# Antibody Fv designs against a gammaproteobacterial pirin C-terminal domain-containing protein

Target sequence: MRKTFEFEVKGHNVKITNSWFSGAKLYVNGDLKDTDKTRVARGDVALLATNLGEAGFLQIKPLSTPFTVEMDAYLVVGNNSEHVYSSHKQLNQ

Starting Fv: VH: EVQLQESGPSLVKPSQTLSLTCSVTGDSITSDDWSWIRKFPGNKLEYMGYIDHDGDTDYHPSLKSRISITRDTSKNQYYLQLNSVTTEDTATYYCASDDKMVWGAGTTVTVSS VL: DIVLTQSPATLSVTPGDSVSLSCRASQSVYFFLHWYQQKSHESPRLLIKYATTRESGIPSRFSGSGSGTDFTLSINSVETEDFGMYFCQQSFLYPPTFGGGTKLEIK

In silico complex, binder last:
Amino acid sequence: MRKTFEFEVKGHNVKITNSWFSGAKLYVNGDLKDTDKTRVARGDVALLATNLGEAGFLQIKPLSTPFTVEMDAYLVVGNNSEHVYSSHKQLNQ
Amino acid sequence: EVQLQESGPSLVKPSQTLSLTCSVTGDSITSDDWSWIRKFPGNKLEYMGYIDHDGDTDYHPSLKSRISITRDTSKNQYYLQLNSVTTEDTATYYCASDDKMVWGAGTTVTVSS
Amino acid sequence: DIVLTQSPATLSVTPGDSVSLSCRASQSVYFFLHWYQQKSHESPRLLIKYATTRESGIPSRFSGSGSGTDFTLSINSVETEDFGMYFCQQSFLYPPTFGGGTKLEIK
């Protein structure tokens, strides 16, 4: 399975690691913010999340497939949710 | 390419501590999770425990009272200590990468008087 | 612990035969089931990961199928280098567990 996911959002460095049994770990600027040990994720639930202060609320939706694990990240500000990272989809142009 | 090699004694007396070293090349031990697995006479395999990329550990419930897995990141090595061994600990011991699912060659340890 | 039951225990075949090896789990492991080959005096070699994904460098005559509790390793047209032990392993729940193995031997 894919082990590490890295991206930047609003000046914050985000890293997610995935382990067989230690679970998924969410780091922001090197600090561990959340963990989740869900074994099969469907891609529709924010299993990891953290507050980025003025930048908003970061949500991570893991997706388990037979071939890999994928991550989608959303930044929530007020009533708006922006898809800011995907390990398996093209987000911009 | 990641390679793993076990080293340590081939004979240990009952009640002593079994100590093994896994030397890892081709990858940093901080970039994966690393395990110890043993194969008993009769081909039964047992996952003994792991040390993750942060250095956190977890162990098989039957071994928790007498097992320790540690690492030295400067040597790119991780270690098994198994206390109070008996003849039932006679096995071939493997180190392995959990994420890459690559195993070392194995080292046979006999526990005998 | 999740128990993996492999059958048959021994499979005697002639090179060129096609075979299927069974692994059954005592509860669902979803797709977290892996297949290894181990020849005498060698380390286990990963064949199939996550039920169906063939590891790089593994010949295409090896394939995996199944999910949940029933899994199959298929070898299409067995070659002489294929004789040895085959193990399944689950990585869904801690501790990971292994099947008892199937010995593939020449008839």

The starting heavy chain meets target K3, T17, S19, S22, K25 and Y27, largely through aspartates. The light chain covers M1, R39, V40 and S64 to P66, and both chains touch W20 and F21. Numbering is sequential along each chain; binder residues are marked heavy or light, and unmarked residues are the target's.

All structures and outcomes here are a model's predictions, not laboratory measurements. Each design is compared with its parent, the best design up to that point.

## 1. Heavy position 52

Heavy D52->H scores below the parent. The CDR-H2 aspartate forms a salt bridge with K25 and a hydrogen bond to S22. The mutant cannot be placed confidently, but a mostly neutral histidine is plausibly a poorer partner for lysine.

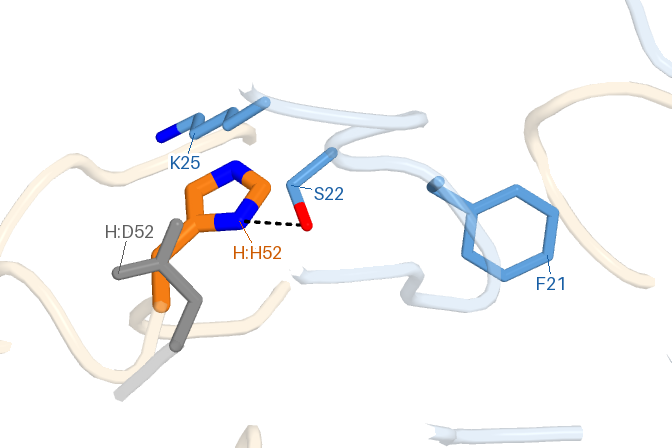
Heavy D52->H near F21, S22 and K25, with the old side chain gray, the new one orange and target residues blue. Here and below, any dashes link polar atoms that lie close in one sampled model; the text goes by what most predictions agree on, which may be fewer bonds.

## 2. Heavy 53 and 98, light 96

With heavy H53->S, heavy D98->Y and light P96->W, predicted affinity decreases sharply. The original residues contact T17, W20 and F21, respectively. Two large aromatics might crowd the interface, but no reliable pose emerges and the effects cannot be separated.

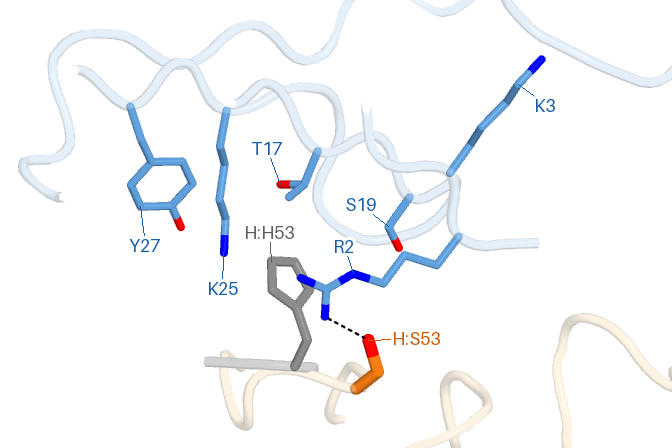
Heavy H53->S with R2, K3, T17, S19, K25 and Y27.

## 3. Heavy position 31

Heavy S31->G scores level with the parent and is not kept. The serine only grazes K3 and the glycine only grazes R2, so this CDR-H1 side chain seems to contribute little.

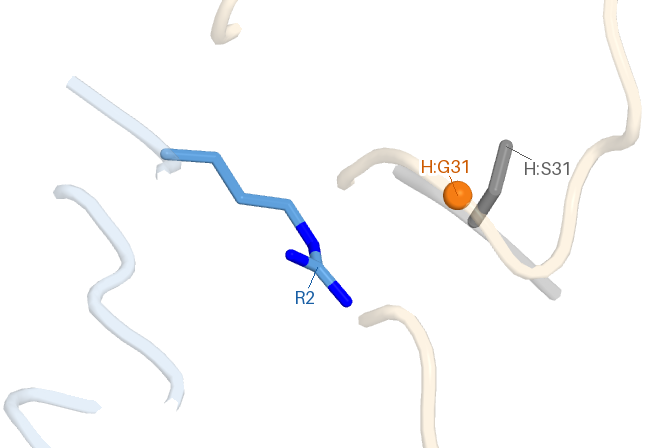
Heavy S31->G near R2.

## 4. Light position 94

Light Y94->H leaves predicted affinity about unchanged, and the parent stays. Both rings rest against F21, suggesting that this CDR-L3 contact does not specifically need tyrosine.

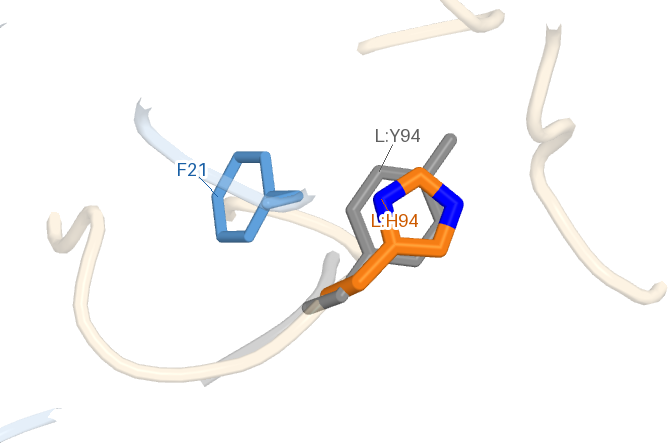
Light Y94->H beside F21.

## 5. Heavy 54, light 50, 52 and 94

Heavy D54->N with light Y50->N, light T52->V and light Y94->P comes out far behind in the prediction. The mutations remove a charge paired with K25, a ring contacting M1 and W20, and another ring on F21; light T52 merely brushes F67. With no trustworthy pose, the cause remains open.

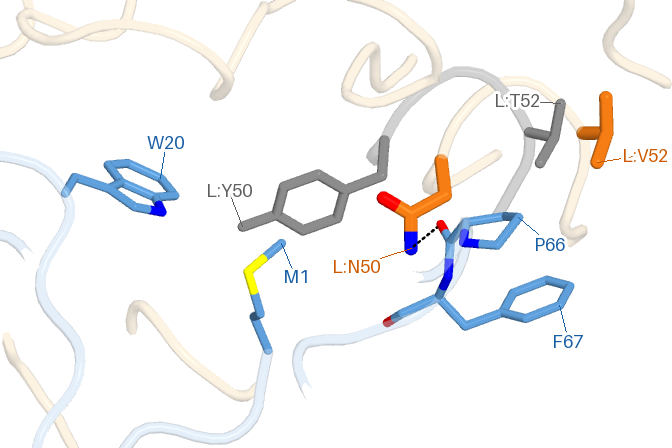
Light Y50->N and light T52->V with M1, W20, P66 and F67.

## 6. Light position 96

Light P96->F scores above the parent and replaces it. Both residues lie against F21, but phenylalanine offers a broader, aromatic surface, which probably suits that exposed ring.

Contacts also shift elsewhere. Heavy D33 gains a salt bridge with R2 and a hydrogen bond to S22, and heavy Y50 now rests on S22. Heavy D52 loses S22, and heavy H53 loses its hydrogen bond to T17. The benefit may partly reflect this rearrangement.

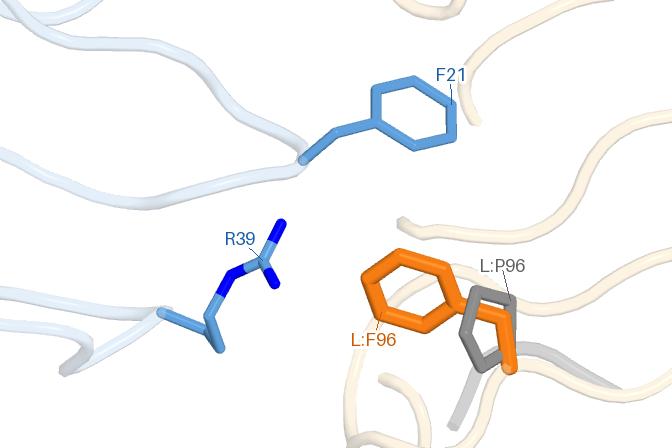
Light P96->F with F21 and R39, the old binder overlaid on the new pose.

## 7. Heavy 98 and 99, light 91

Heavy D98->N, heavy D99->E and light S91->T together score far below the parent. Heavy N98 and light T91 stay on F21, but the backbone hydrogen bond from light 91 to R39 disappears. Heavy E99 trades the R2 salt bridge and S19 hydrogen bond for bonds to the M1 and R2 backbone. Hydrogen bonds from heavy H53 to Y27 and light Y50 to M1 also go. These polar losses may add up, though no mutation is isolated.

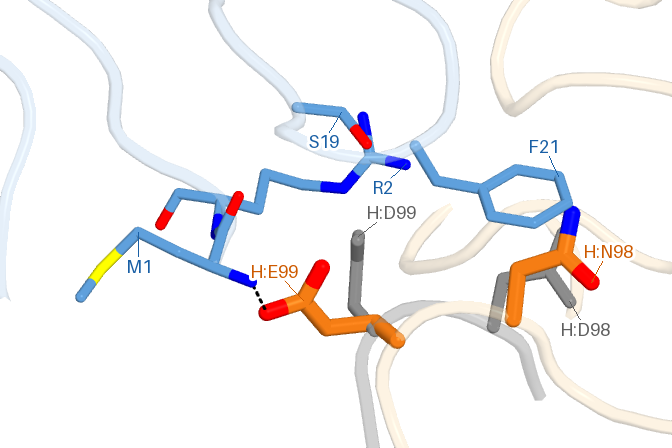
Heavy D99->E and heavy D98->N with M1, R2, S19 and F21.

## 8. Heavy position 98

Heavy D98->Y alone causes a large decrease in predicted affinity. The CDR-H3 aspartate sits against F21, whereas the mutant has no dependable pose. Tyrosine may be too bulky here, which could also have affected design 2.

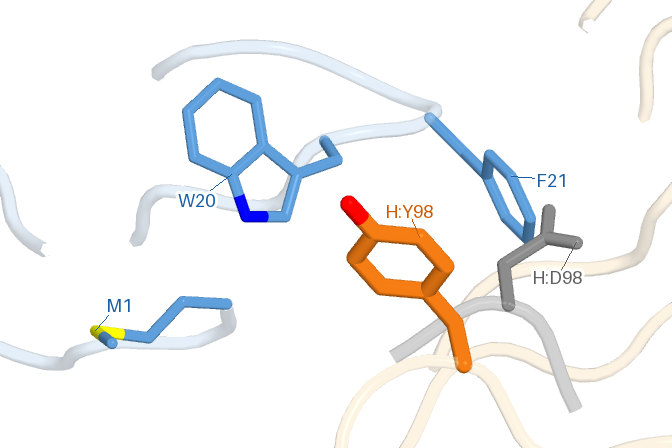
Heavy D98->Y with M1, W20 and F21.

## 9. Heavy 53 and 98, light 31 and 91

Heavy H53->P, heavy D98->N, light F31->W and light S91->T come out far ahead in the prediction, and all four carry forward. In CDR-L1, tryptophan keeps the phenylalanine's contacts with W20, T65 and P66 and extends to V40 and S64. Heavy P53 still touches R2 but gives up the histidine's hydrogen bonds to R2 and Y27. Heavy N98 and light T91 remain on F21, while heavy D99 picks up M1 and heavy D33 loses its bond to S19.

The wider tryptophan surface is a plausible contributor, but is not tested alone. The heavy 98 and light 91 mutations also appear in design 7, so their company evidently matters.

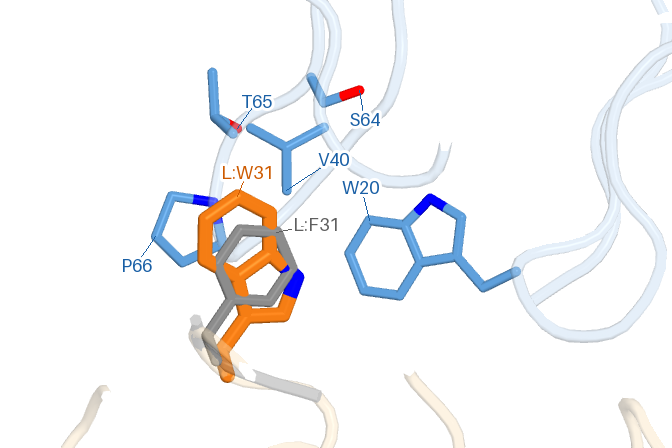
Light F31->W with W20, V40, S64, T65 and P66.

## 10. Heavy 33, 53 and 54

Predicted affinity decreases steeply with heavy D33->N, heavy P53->E and heavy D54->Y. Heavy N33 leaves R2 and S22 for F21. Heavy Y54 still hydrogen bonds to Y27 but cannot form the K25 salt bridge, and heavy D52 and heavy D56 lose theirs too. Heavy E53 pairs with both R2 and K25, apparently without making up for the disrupted network.

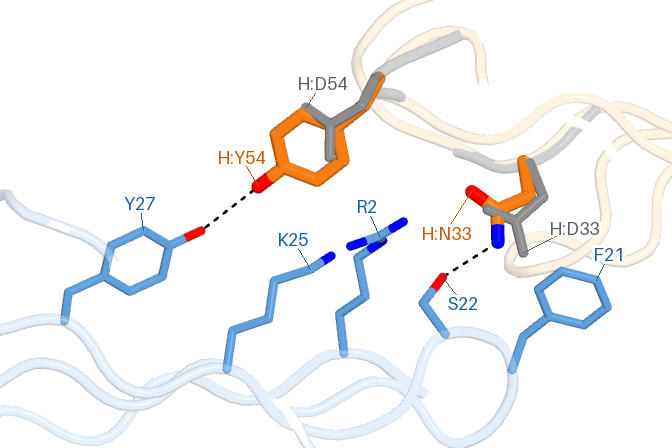
Heavy D54->Y and heavy D33->N with R2, F21, S22, K25 and Y27, the old binder overlaid on the new pose.

## 11. Heavy 31, light 30 and 92

Heavy S31->Y, light Y30->S and light F92->G score below the parent. Heavy 31 stays marginal, while the two smaller light residues hardly reach V40 and R39, which their aromatic predecessors cover. Heavy D99 also loses M1. Reduced packing is a likely explanation.

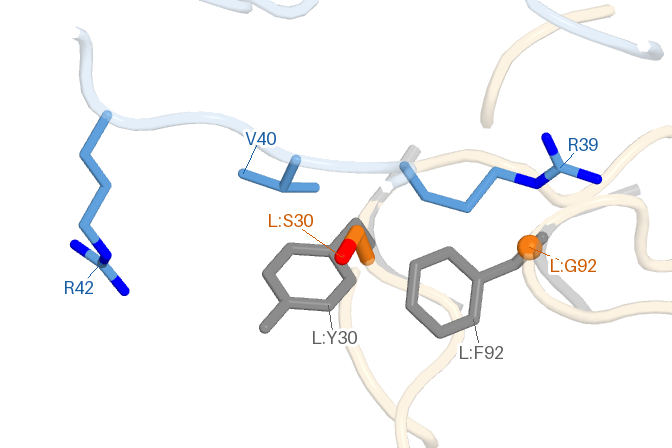
Light F92->G and light Y30->S with R39, V40 and R42.

## 12. Light position 91

Light T91->F comes out behind in the prediction. Phenylalanine keeps F21 and adds contact with W20 and a backbone hydrogen bond to R39, while heavy D99 loses its bond to the M1 backbone. The contacts do not readily explain the result; the ring may strain the fit.

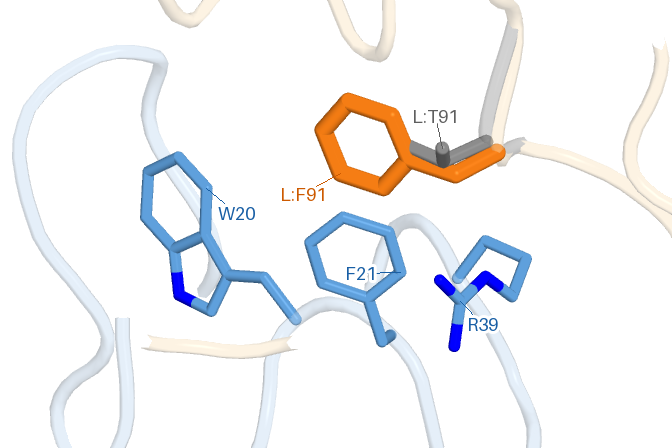
Light T91->F with W20, F21 and R39.

## 13. Heavy 33 and 56, light 30 and 50

Heavy D33->I, heavy D56->E, light Y30->N and light Y50->P score far below the parent. Isoleucine touches S22 but cannot bond to it or to R2, and heavy E56, despite keeping its charge, loses K25. Light N30 stays on V40, while light P50 lacks the tyrosine's hydrogen bond to the M1 backbone. The lost polar links probably matter, though their shares are unknown.

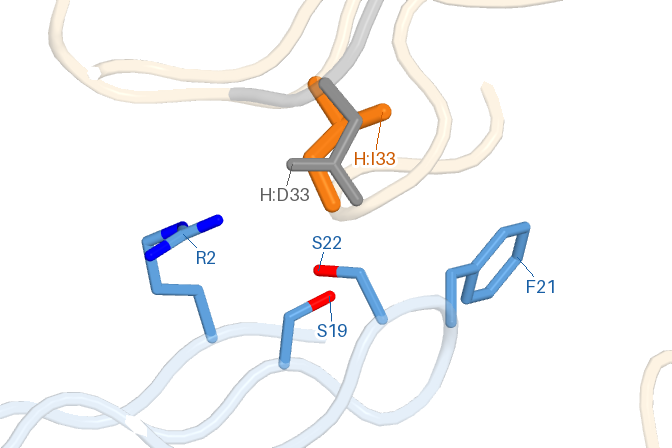
Heavy D33->I with R2, S19, F21 and S22.

## 14. Heavy position 52

Heavy D52->I decreases predicted affinity greatly. Isoleucine only skims S22 and K25, and both this position and heavy D56 lose their K25 salt bridges. Together with design 1, this suggests that the lysine favors a carboxylate here.

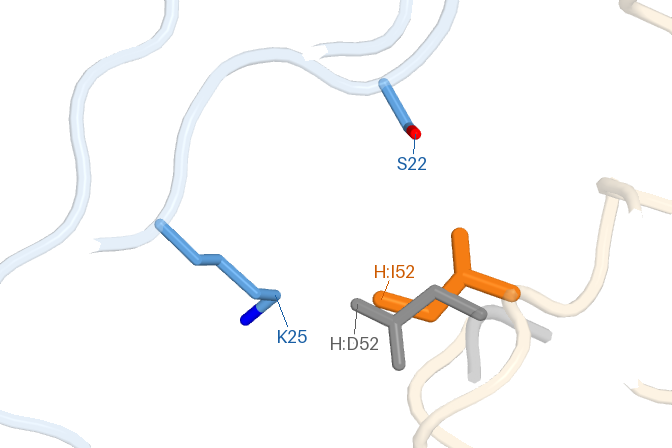
Heavy D52->I near S22 and K25.

## 15. Heavy position 54

Heavy D54->W falls far behind in the prediction. Tryptophan preserves the packing on K25 and Y27 and the hydrogen bond to Y27, but not the salt bridge. That points to charge as the aspartate's main contribution.

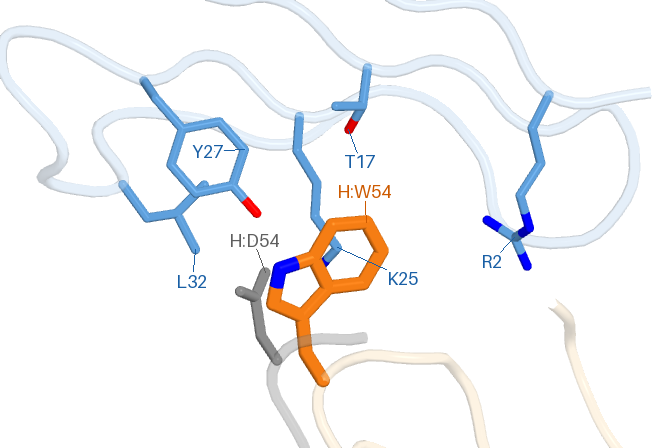
Heavy D54->W with R2, T17, K25, Y27 and L32.

## 16. Heavy position 54

Heavy D54->K scores far below the parent. The lysine abandons K25 and Y27 for target L32, and heavy D56 loses its salt bridge as well. Repulsion from K25 probably compounds the loss of the negative charge.

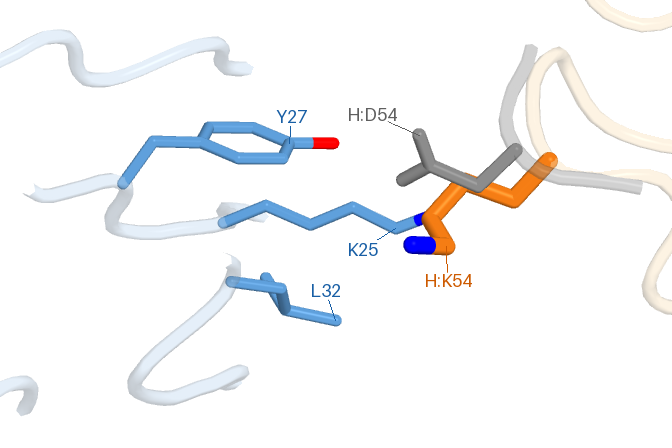
Heavy D54->K with K25, Y27 and L32.

## 17. Heavy 99, light 53 and 94

With heavy D99->E, light T53->Q and light Y94->F, predicted affinity increases, and all three are kept. In CDR-L2, the longer glutamine hydrogen bonds to the P66 backbone and rests on F67, where threonine has no stable contact. Heavy E99 gives up the R2 salt bridge and S19 hydrogen bond but bonds to the backbone of both M1 and R2, and heavy D33 regains S19. Neither light 94 residue steadily touches the target.

The glutamine's reach may help, but credit cannot be assigned, particularly as heavy E99 also appears in design 7.

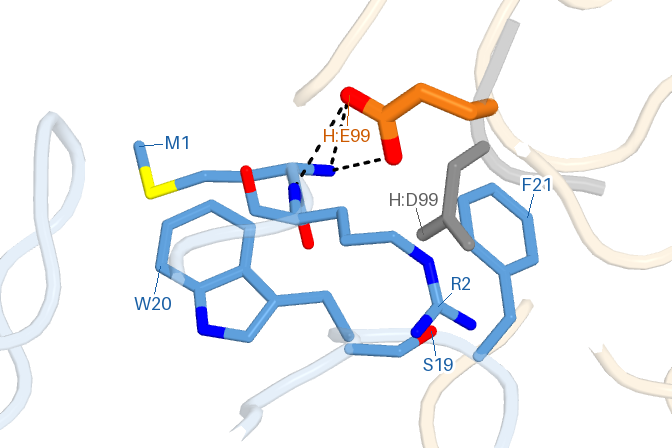
Heavy D99->E with M1, R2, S19, W20 and F21.

## Final design

Design 17 is the best overall, combining the mutations of designs 6, 9 and 17. It scores far above the starting Fv, with a confidently predicted interface.

Final Fv: VH: EVQLQESGPSLVKPSQTLSLTCSVTGDSITSDDWSWIRKFPGNKLEYMGYIDPDGDTDYHPSLKSRISITRDTSKNQYYLQLNSVTTEDTATYYCASNEKMVWGAGTTVTVSS VL: DIVLTQSPATLSVTPGDSVSLSCRASQSVYWFLHWYQQKSHESPRLLIKYATQRESGIPSRFSGSGSGTDFTLSINSVETEDFGMYFCQQTFLFPFTFGGGTKLEIK

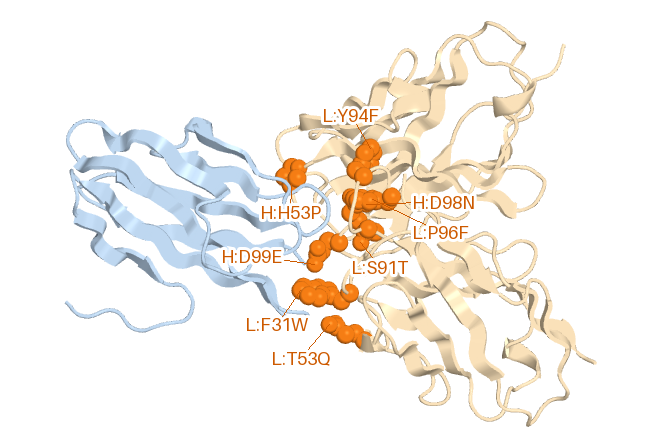
The final complex, with the target pale blue, the binder pale orange and side chains that differ from the start as orange spheres.

## What the target wants from a binder

The predictions favor short acidic side chains facing the target's basic residues. Heavy D52, heavy D54 and heavy D56 converge on K25, with the clearest evidence for the first two. Heavy D33 links R2, S19 and S22, heavy D58 pairs with K37, and heavy E99 holds the N-terminal backbone.

Over the hydrophobic surface, they favor aromatics: light F96 on F21, light W31 between W20, V40 and P66, and light Y30, light F32 and light F92 around R39 and V40. Light Y50 and light Q53 add hydrogen bonds to the target backbone. Among the retained mutations, only light P96->F is supported on its own.

The models disfavor removing or reversing the charges near K25, placing large rings at heavy 98 or light 91, and, less certainly, shrinking light 30 and light 92. Heavy 31 and light 94 appear more tolerant.